# Varying a minibinder against a tetratricopeptide repeat protein

Target, a tetratricopeptide repeat protein from Actinomycetes (possibly one domain of it): MMAEDLTRIYDRATFLFDNKEFVKAAELFAQLAQEEPDHLEVRMWLARAYYHSAQLGRAEEVLEAVVDRWPSEAYAHLLLARTLQRAGRADEGRQHLKIAEAMGLTE

Starting binder: SNDANNAYLKPEDQATVRFLRMLLEMFREISAGIQALADSPDTPPELKPRLSAMINDVVAIMVFLQDQIDEIREAGAREDRRRRA

Predicted complex (target, then binder):
């Protein structure tokens, strides 16, 4: 895929996200994540889109991979804890919440 | 610094919390630096697992420091309630 095509997809995905079209935004961010799998920002956009569209299982899978690859990304830990809380599994996210708080993020 | 939220603490405890928060900031910067090294294309791939382990160790230290801050604040809150009761 050409770099111009990825840029257009990214711009459209963020536009859809800003307009609260989270399911559609997630589809495009998932495409971008396949093309650039080691791109932290794209993976965080994808997780946020899954979270806000209540696709909590998919958000969790993305965020678990993010914190494994980038263990010091405070927002990823916070969003993972939030995702688990929404899924009724808050105890599983407690350590992630502690990490986010230690890094300066609060609930 | 979040000193306004700690006004109920004794002055020495306020100073300790400020110091612990400074250490947290320093370790956050260290972990980000190690991550940048791990992400560099110049870093030998065989070194990346060791760098990841170092990041996890730094994160564990940060959680320990946050726990100490929480203990000082909780103990100070209990003492403050006793003084006002």
């Amino acid at each position: 895929m050409m770099a111009e095509d990825l840029t257009r997809i990214y711009d459209r995905a963020t536009f859809l996200f800003d307009n609260k079209e989270f399911v559609k935004a997630a589809e495009l961010f998932a495409q971008l994540a396949q093309e650039e799998p080691d791109h932290l920002e794209v993976r965080m956009w994808l997780a946020r889109a899954y979270y806000h569209s209540a696709q909590l299982g998919r958000a969790e899978e993305v965020l678990e991979a993010v914190v494994d690859r980038w263990p010091s990304e405070a927002y990823a830990h916070l969003l993972l804890a939030r995702t688990l809380q929404r899924a009724g599994r808050a105890d599983e996210g407690r350590q992630h919440l502690k990490i986010a708080e230690a890094m300066g993020l609060t609930e | 610094s979040n000193d306004a939220n700690n006004a109920y603490l004794k002055p020495e405890d306020q100073a300790t919390v400020r110091f612990l928060r400074m250490l947290l900031e320093m370790f956050r910067e260290i972990s980000a630096g190690i991550q940048a090294l791990a992400d560099s294309p110049d870093t030998p791939p065989e070194l990346k697992p060791r760098l990841s382990a170092m990041i996890n160790d730094v994160v564990a230290i940060m959680v320990f420091l946050q726990d100490q801050i929480d203990e000082i604040r909780e103990a100070g809150a209990r003492e403050d309630r006793r003084r006002r009761a």

The site spans two stretches of the target. In one, Arg69 ends a helix and leads into a loop carrying Trp70 and Pro71. The other is a helix that places nonpolar Ile99, Ala102 and Met103 beside charged Lys98 and Glu101. Two binder helices face this surface.

All structures here are computed, and every verdict on binding comes from a prediction about the interface, with nothing measured. Each candidate is made from the template, the best design so far, and compared with it.

## 1. A38V

Ala38, on the binder's first helix, has no steady contact with the target. What does the larger valine do?

Result: Predicted affinity is about the same, and the template stays. Val38 only grazes target Arg69, probably too lightly to matter.

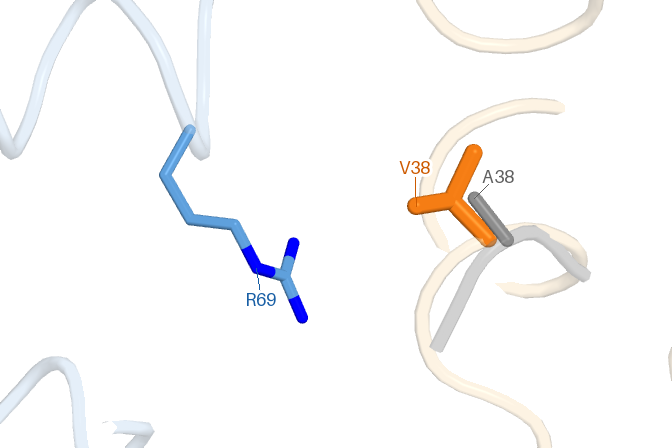
A38V beside target Arg69, with the old side chain gray, the new one orange and the target blue. Here and below, any dashes link polar atoms that lie close in one sampled model; the description keeps to bonds found in a majority of the models.

## 2. N56Q

Asn56, on the binder's second helix, rests against target Pro71. Does lengthening this amide by one carbon matter?

Result: The candidate is level with the template in predicted affinity, so Asn56 remains. Gln56 meets the same proline, which seems to accept either length.

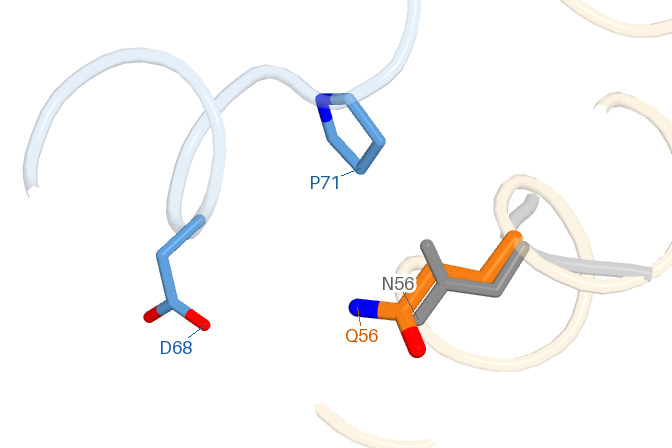
N56Q with target Asp68 and Pro71.

## 3. S52T

Binder Ser52, also on the second helix, just brushes target Pro71. What follows when threonine adds a methyl group?

Result: Predicted affinity is much higher, and this candidate becomes the template. Thr52 sits against Pro71. The methyl probably fills a gap beside the nonpolar ring while the side chain keeps its hydroxyl.

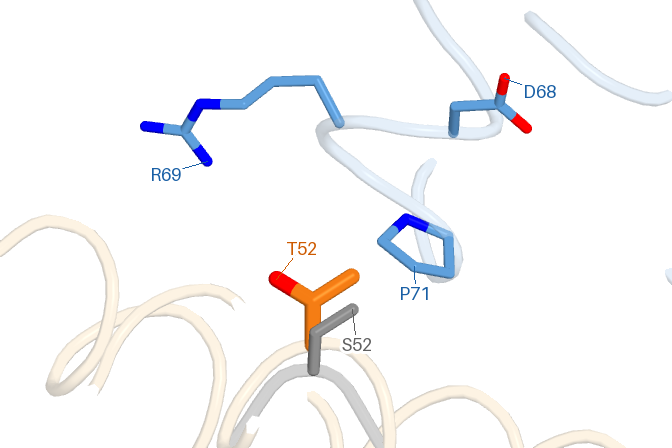
S52T with target Asp68, Arg69 and Pro71.

## 4. T52W

Binder Thr52 now leans on target Pro71. How does tryptophan, with its broad aromatic surface, compare?

Result: Predicted affinity is much lower, so Thr52 stays. Trp52 lies against target Arg69 instead of Pro71, suggesting that it is too large for the space beside the proline.

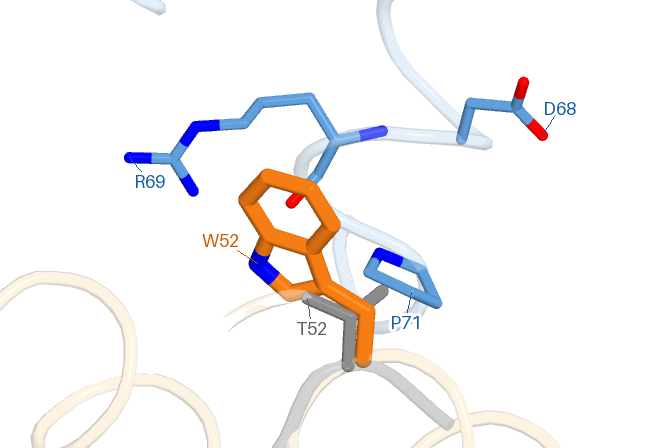
T52W with target Asp68, Arg69 and Pro71.

## 5. N56I+Q66E

On the binder's second helix, Asn56 touches target Pro71, and Gln66 touches target Glu101 and Ala102. What if the first turns nonpolar and the second acidic?

Result: The pair gives much lower predicted affinity and is dropped. Ile56 still meets Pro71. Glu66 keeps Ala102 but brings a negative charge close to Glu101, and binder Gln35 loses contact with target Trp70. Repulsion is a plausible cause, though neither replacement is tested alone.

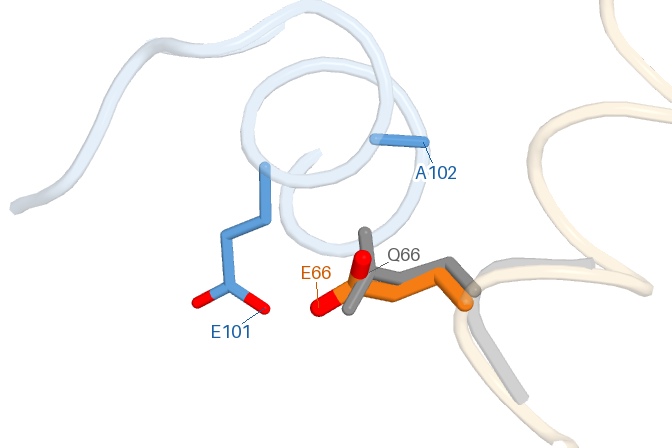
Q66E with target Glu101 and Ala102.

## 6. V63S

Val63, on the binder's second helix, nestles against target Lys98 and Ile99. How does a small, polar serine fare there?

Result: Predicted affinity is lower, and Val63 is retained. Ser63 forms a hydrogen bond with target Gln95 but gives up both earlier contacts. That bond apparently does not repay the lost nonpolar packing.

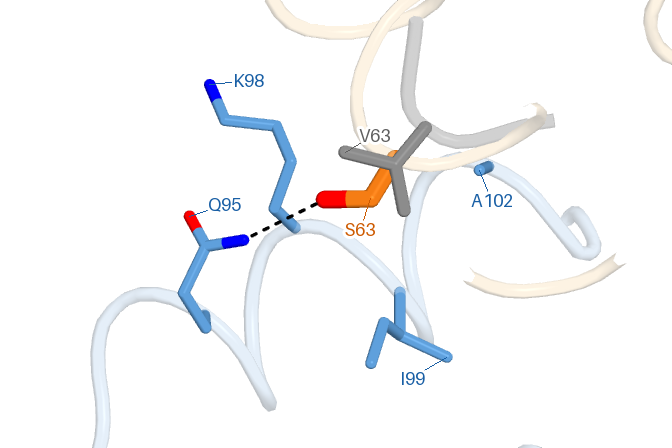
V63S with target Gln95, Lys98, Ile99 and Ala102.

## 7. A38V+D70N

Binder Ala38 lacks a steady partner, while Asp70, on the binder's second helix, lies near the like-charged target Glu101. What do valine and a neutral amide do together?

Result: Predicted affinity is higher, and both replacements enter the template. Asn70 hydrogen-bonds to Glu101, Val38 skims target Arg69, and binder Val59 gains contact with target Ser72. Since A38V alone made little difference, the likelier explanation is that Asn70 relieves a charge repulsion.

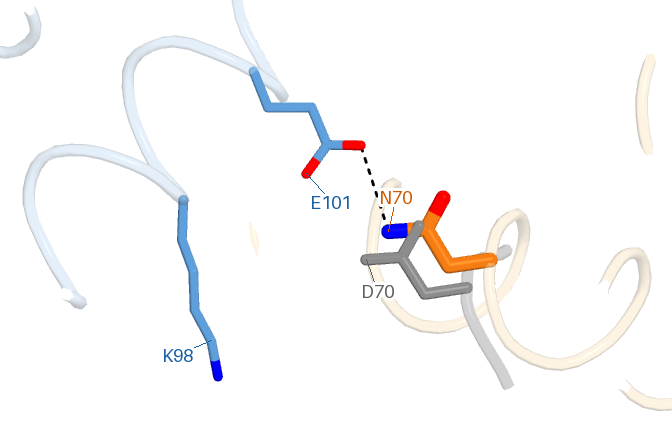
D70N with target Lys98 and Glu101.

## 8. M62Y

Met62, on the binder's second helix, lies across target Ala102 and Met103. What happens when tyrosine takes its place?

Result: Predicted affinity is far lower, and the template is unchanged. The candidate cannot be placed reliably on the target, so there are no contacts to interpret. A rigid ring may be too bulky for this spot.

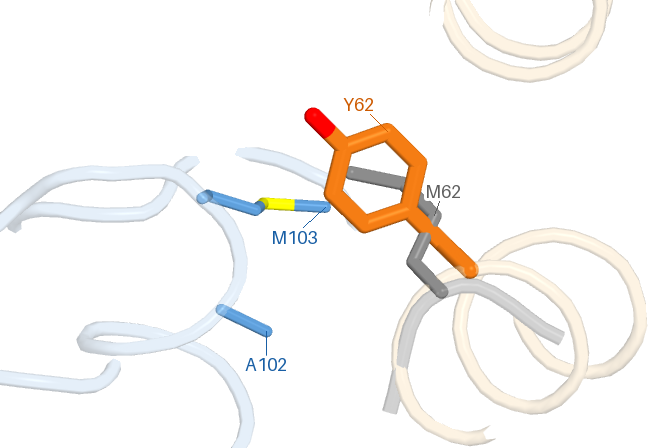
M62Y with target Ala102 and Met103.

## 9. Q66R+N70H

Binder Gln66 touches target Glu101 and Ala102, and binder Asn70 hydrogen-bonds to Glu101. How do arginine and histidine compare around this acid?

Result: Predicted affinity hardly moves, and neither replacement is kept. Arg66 retains both contacts and makes a salt bridge with Glu101, while His70 touches and hydrogen-bonds to the same glutamate. Arg66 also lies against positively charged target Lys98, so attraction and repulsion may cancel.

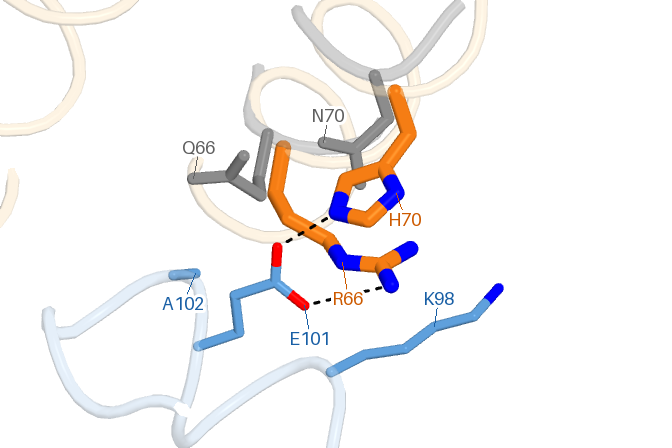
Q66R+N70H with target Lys98, Glu101 and Ala102.

## 10. Q35K

Gln35, on the binder's first helix, rests on target Trp70. What is the effect of a positively charged lysine?

Result: This candidate has much lower predicted affinity, so Gln35 stays. Lys35 trades Trp70 for a salt bridge with target Glu73. Meanwhile, binder Asp39 loses its salt bridge with target Arg69, and binder Val59 leaves target Ser72. The new charge pair seems to be worth less than the contacts it displaces.

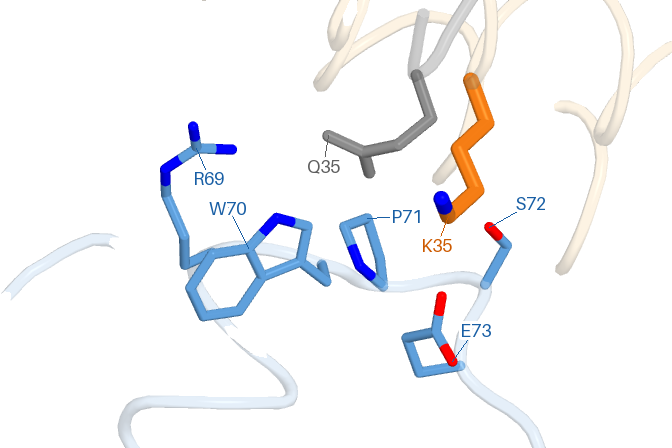
Q35K with target Arg69, Trp70, Pro71, Ser72 and Glu73.

## 11. M62N

Binder Met62 still covers target Ala102 and Met103. How does the shorter, polar asparagine do against these nonpolar residues?

Result: Predicted affinity is higher, and Asn62 joins the template. It touches only Met103, and binder Arg28 loses its hydrogen bond to that residue's backbone. These contacts do not explain the gain, although a smaller side chain might let the helix settle more comfortably.

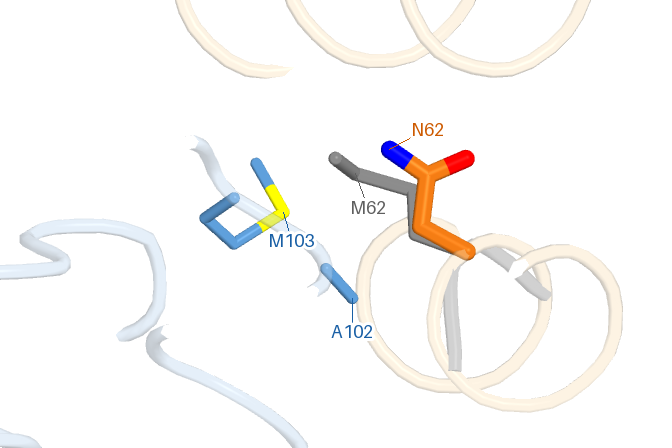
M62N with target Ala102 and Met103.

## 12. N62M+Q66K

Binder Asn62 meets target Met103, and binder Gln66 meets target Glu101 and Ala102. What if methionine returns, with a lysine one turn along the helix?

Result: Together they give lower predicted affinity, and the template holds. Met62 regains Ala102, and Lys66 keeps the glutamine's partners without forming a salt bridge. Binder Arg28 recovers its hydrogen bond to the Met103 backbone, while binder Val59 loses target Ser72. Undoing M62N could account for the decline, leaving the lysine's part uncertain.

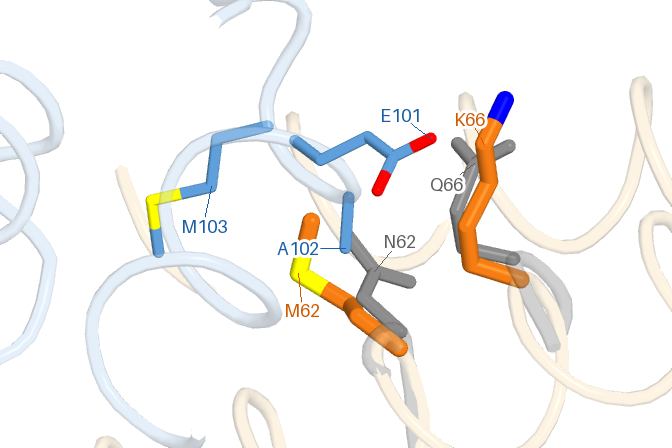
N62M+Q66K with target Glu101, Ala102 and Met103.

## 13. D39Y

Asp39, on the binder's first helix, forms a salt bridge with target Arg69. What comes of exchanging its charge for an aromatic ring?

Result: Predicted affinity is much lower, and Asp39 remains. Tyr39 lies against Arg69 and target Trp70 and hydrogen-bonds to the Arg69 backbone. The lost charge pairing probably matters more than this added surface.

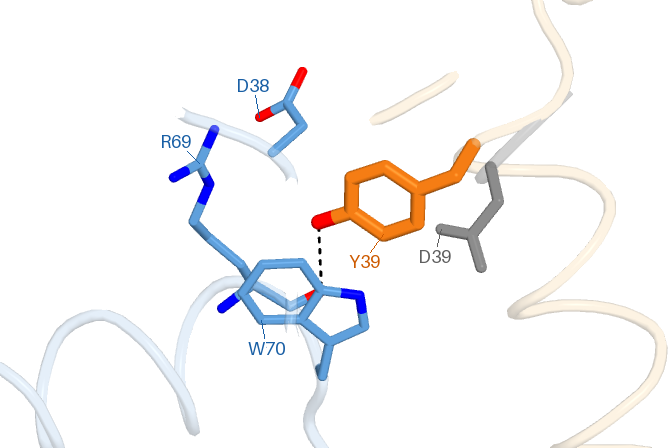
D39Y with the target's Asp38, Arg69 and Trp70.

## 14. T52S+N62M

Binder Thr52 contacts target Pro71, and binder Asn62 contacts target Met103. What happens when both revert to their starting residues?

Result: Predicted affinity ends up far lower, and neither reversion is kept. Ser52 has no steady contact, while Met62 touches target Ala102 and Met103, and binder Val59 also reaches Met103. Candidates 3 and 11 suggest that both replacements contribute, with the loss at Pro71 weighing more.

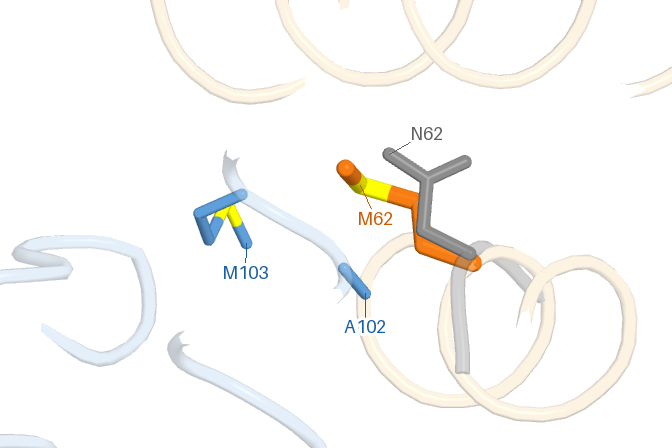
N62M with target Ala102 and Met103.

## 15. V38D+N62L

Binder Val38 is in faint contact with target Arg69, and binder Asn62 sits on target Met103. What do an acid at 38 and a leucine at 62 bring?

Result: Predicted affinity is lower, so the template stands. Asp38 forms a salt bridge with Arg69, Leu62 keeps Met103, and binder Asp39 gains a hydrogen bond to target Trp70. These favorable-looking contacts leave the decline unexplained, and it cannot be assigned to either replacement.

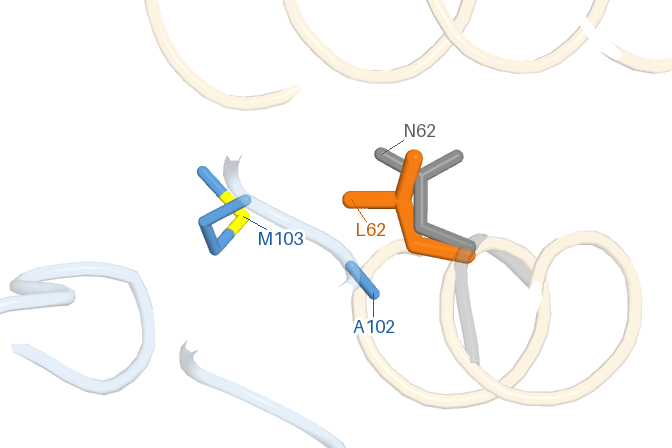
N62L with target Ala102 and Met103.

## 16. V63T

Binder Val63 fits against target Lys98 and Ile99. Threonine has nearly the same shape, with a hydroxyl in place of one methyl. Does the difference matter?

Result: Predicted affinity is much lower, and valine stays. The binder shifts, Thr63 only grazes target Gln95, Lys98, Ile99 and Ala102, and binder Asp67 loses a salt bridge with Lys98. Given the similar shape, polarity is the likely problem.

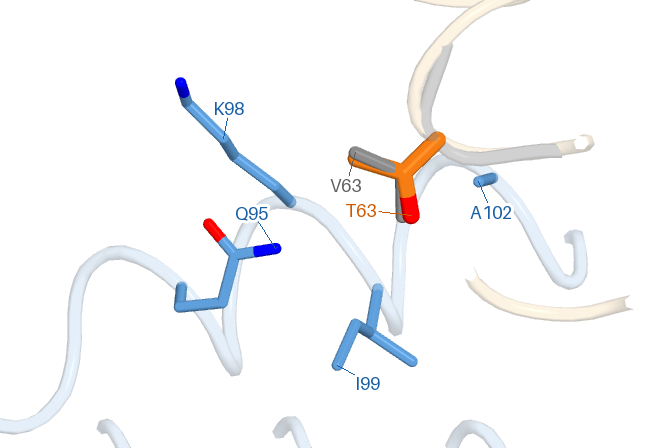
V63T with target Gln95, Lys98, Ile99 and Ala102.

## 17. N62I

Binder Asn62 touches target Met103. How does a branched, nonpolar isoleucine compare when nothing else is replaced?

Result: Isoleucine gives lower predicted affinity and is set aside. Ile62 reaches target Ala102 as well as Met103, but binder Gln66 loses contact with target Glu101. Bulk at 62 may disturb the neighboring fit, in keeping with the methionine, leucine and tyrosine candidates.

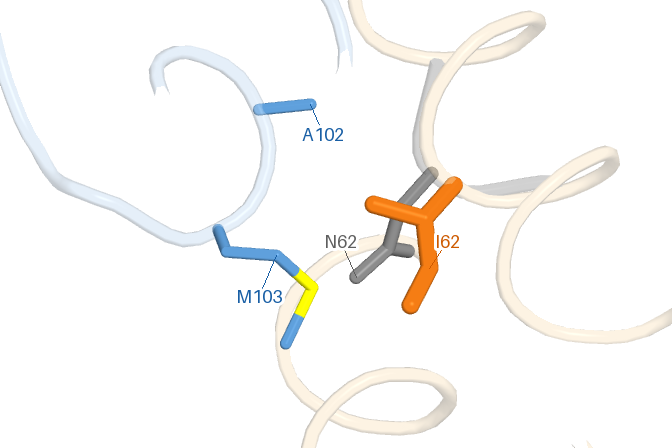
N62I with target Ala102 and Met103.

## 18. V63I

Binder Val63 contacts target Lys98 and Ile99. What does isoleucine, also nonpolar but one carbon larger, do here?

Result: Predicted affinity is lower, and the template keeps Val63. Ile63 holds Ile99 but loses Lys98, while binder Val59 gains target Met103. Size appears to matter here along with nonpolar character.

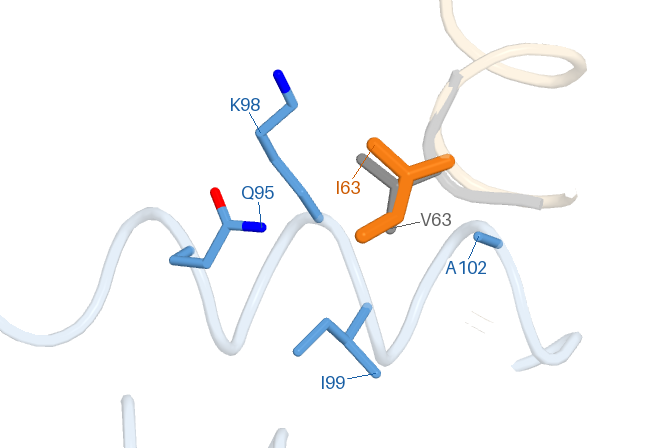
V63I with target Gln95, Lys98, Ile99 and Ala102.

## What the predictions favor

The best design is candidate 11, which carries A38V+S52T+M62N+D70N and has much higher predicted affinity than the start. Its interface is modelled with confidence.

Final binder: SNDANNAYLKPEDQATVRFLRMLLEMFREISAGIQALVDSPDTPPELKPRLTAMINDVVAINVFLQDQINEIREAGAREDRRRRA

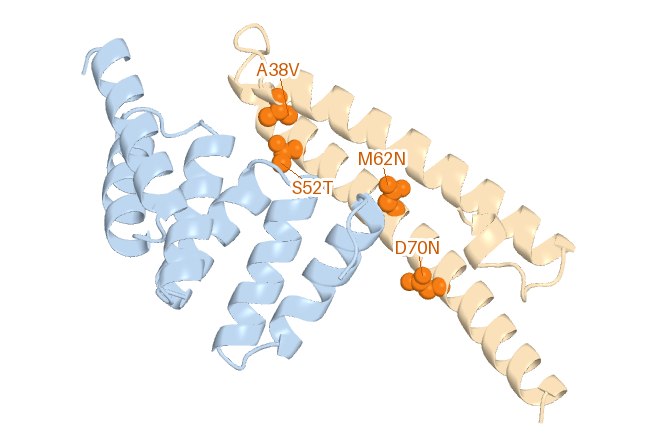
The final complex, with the target pale blue, the binder pale orange and the side chains that differ from the start as orange spheres.

Around the target's loop, the predictions favor a close fit. Binder Thr52 joins Ile55 and Asn56 against target Pro71, where serine seems too small and tryptophan too large. Position 56 also accepts glutamine. On the binder's first helix, the favored residues are a neutral Gln35 on target Trp70 and an acidic Asp39 paired with target Arg69. Alanine and valine serve about equally at 38.

Along the target's helix, the predictions favor compact nonpolar side chains on Ile99, supplied by binder Val59 and Val63. Binder Arg28 and a small Asn62 meet target Met103, and binder Asp67 pairs with target Lys98. Neutral amides suit binder positions 66 and 70 near target Glu101, though arginine and histidine together do about as well. The Asn70 hydrogen bond is not among the final contacts, so its value may lie in removing a charge.

The predictions argue against bulk at binder position 62, a polar or larger residue at 63, and probably acids near target Glu101. They also disfavor giving up an established contact at 35, 39 or 63 for a new salt bridge or hydrogen bond.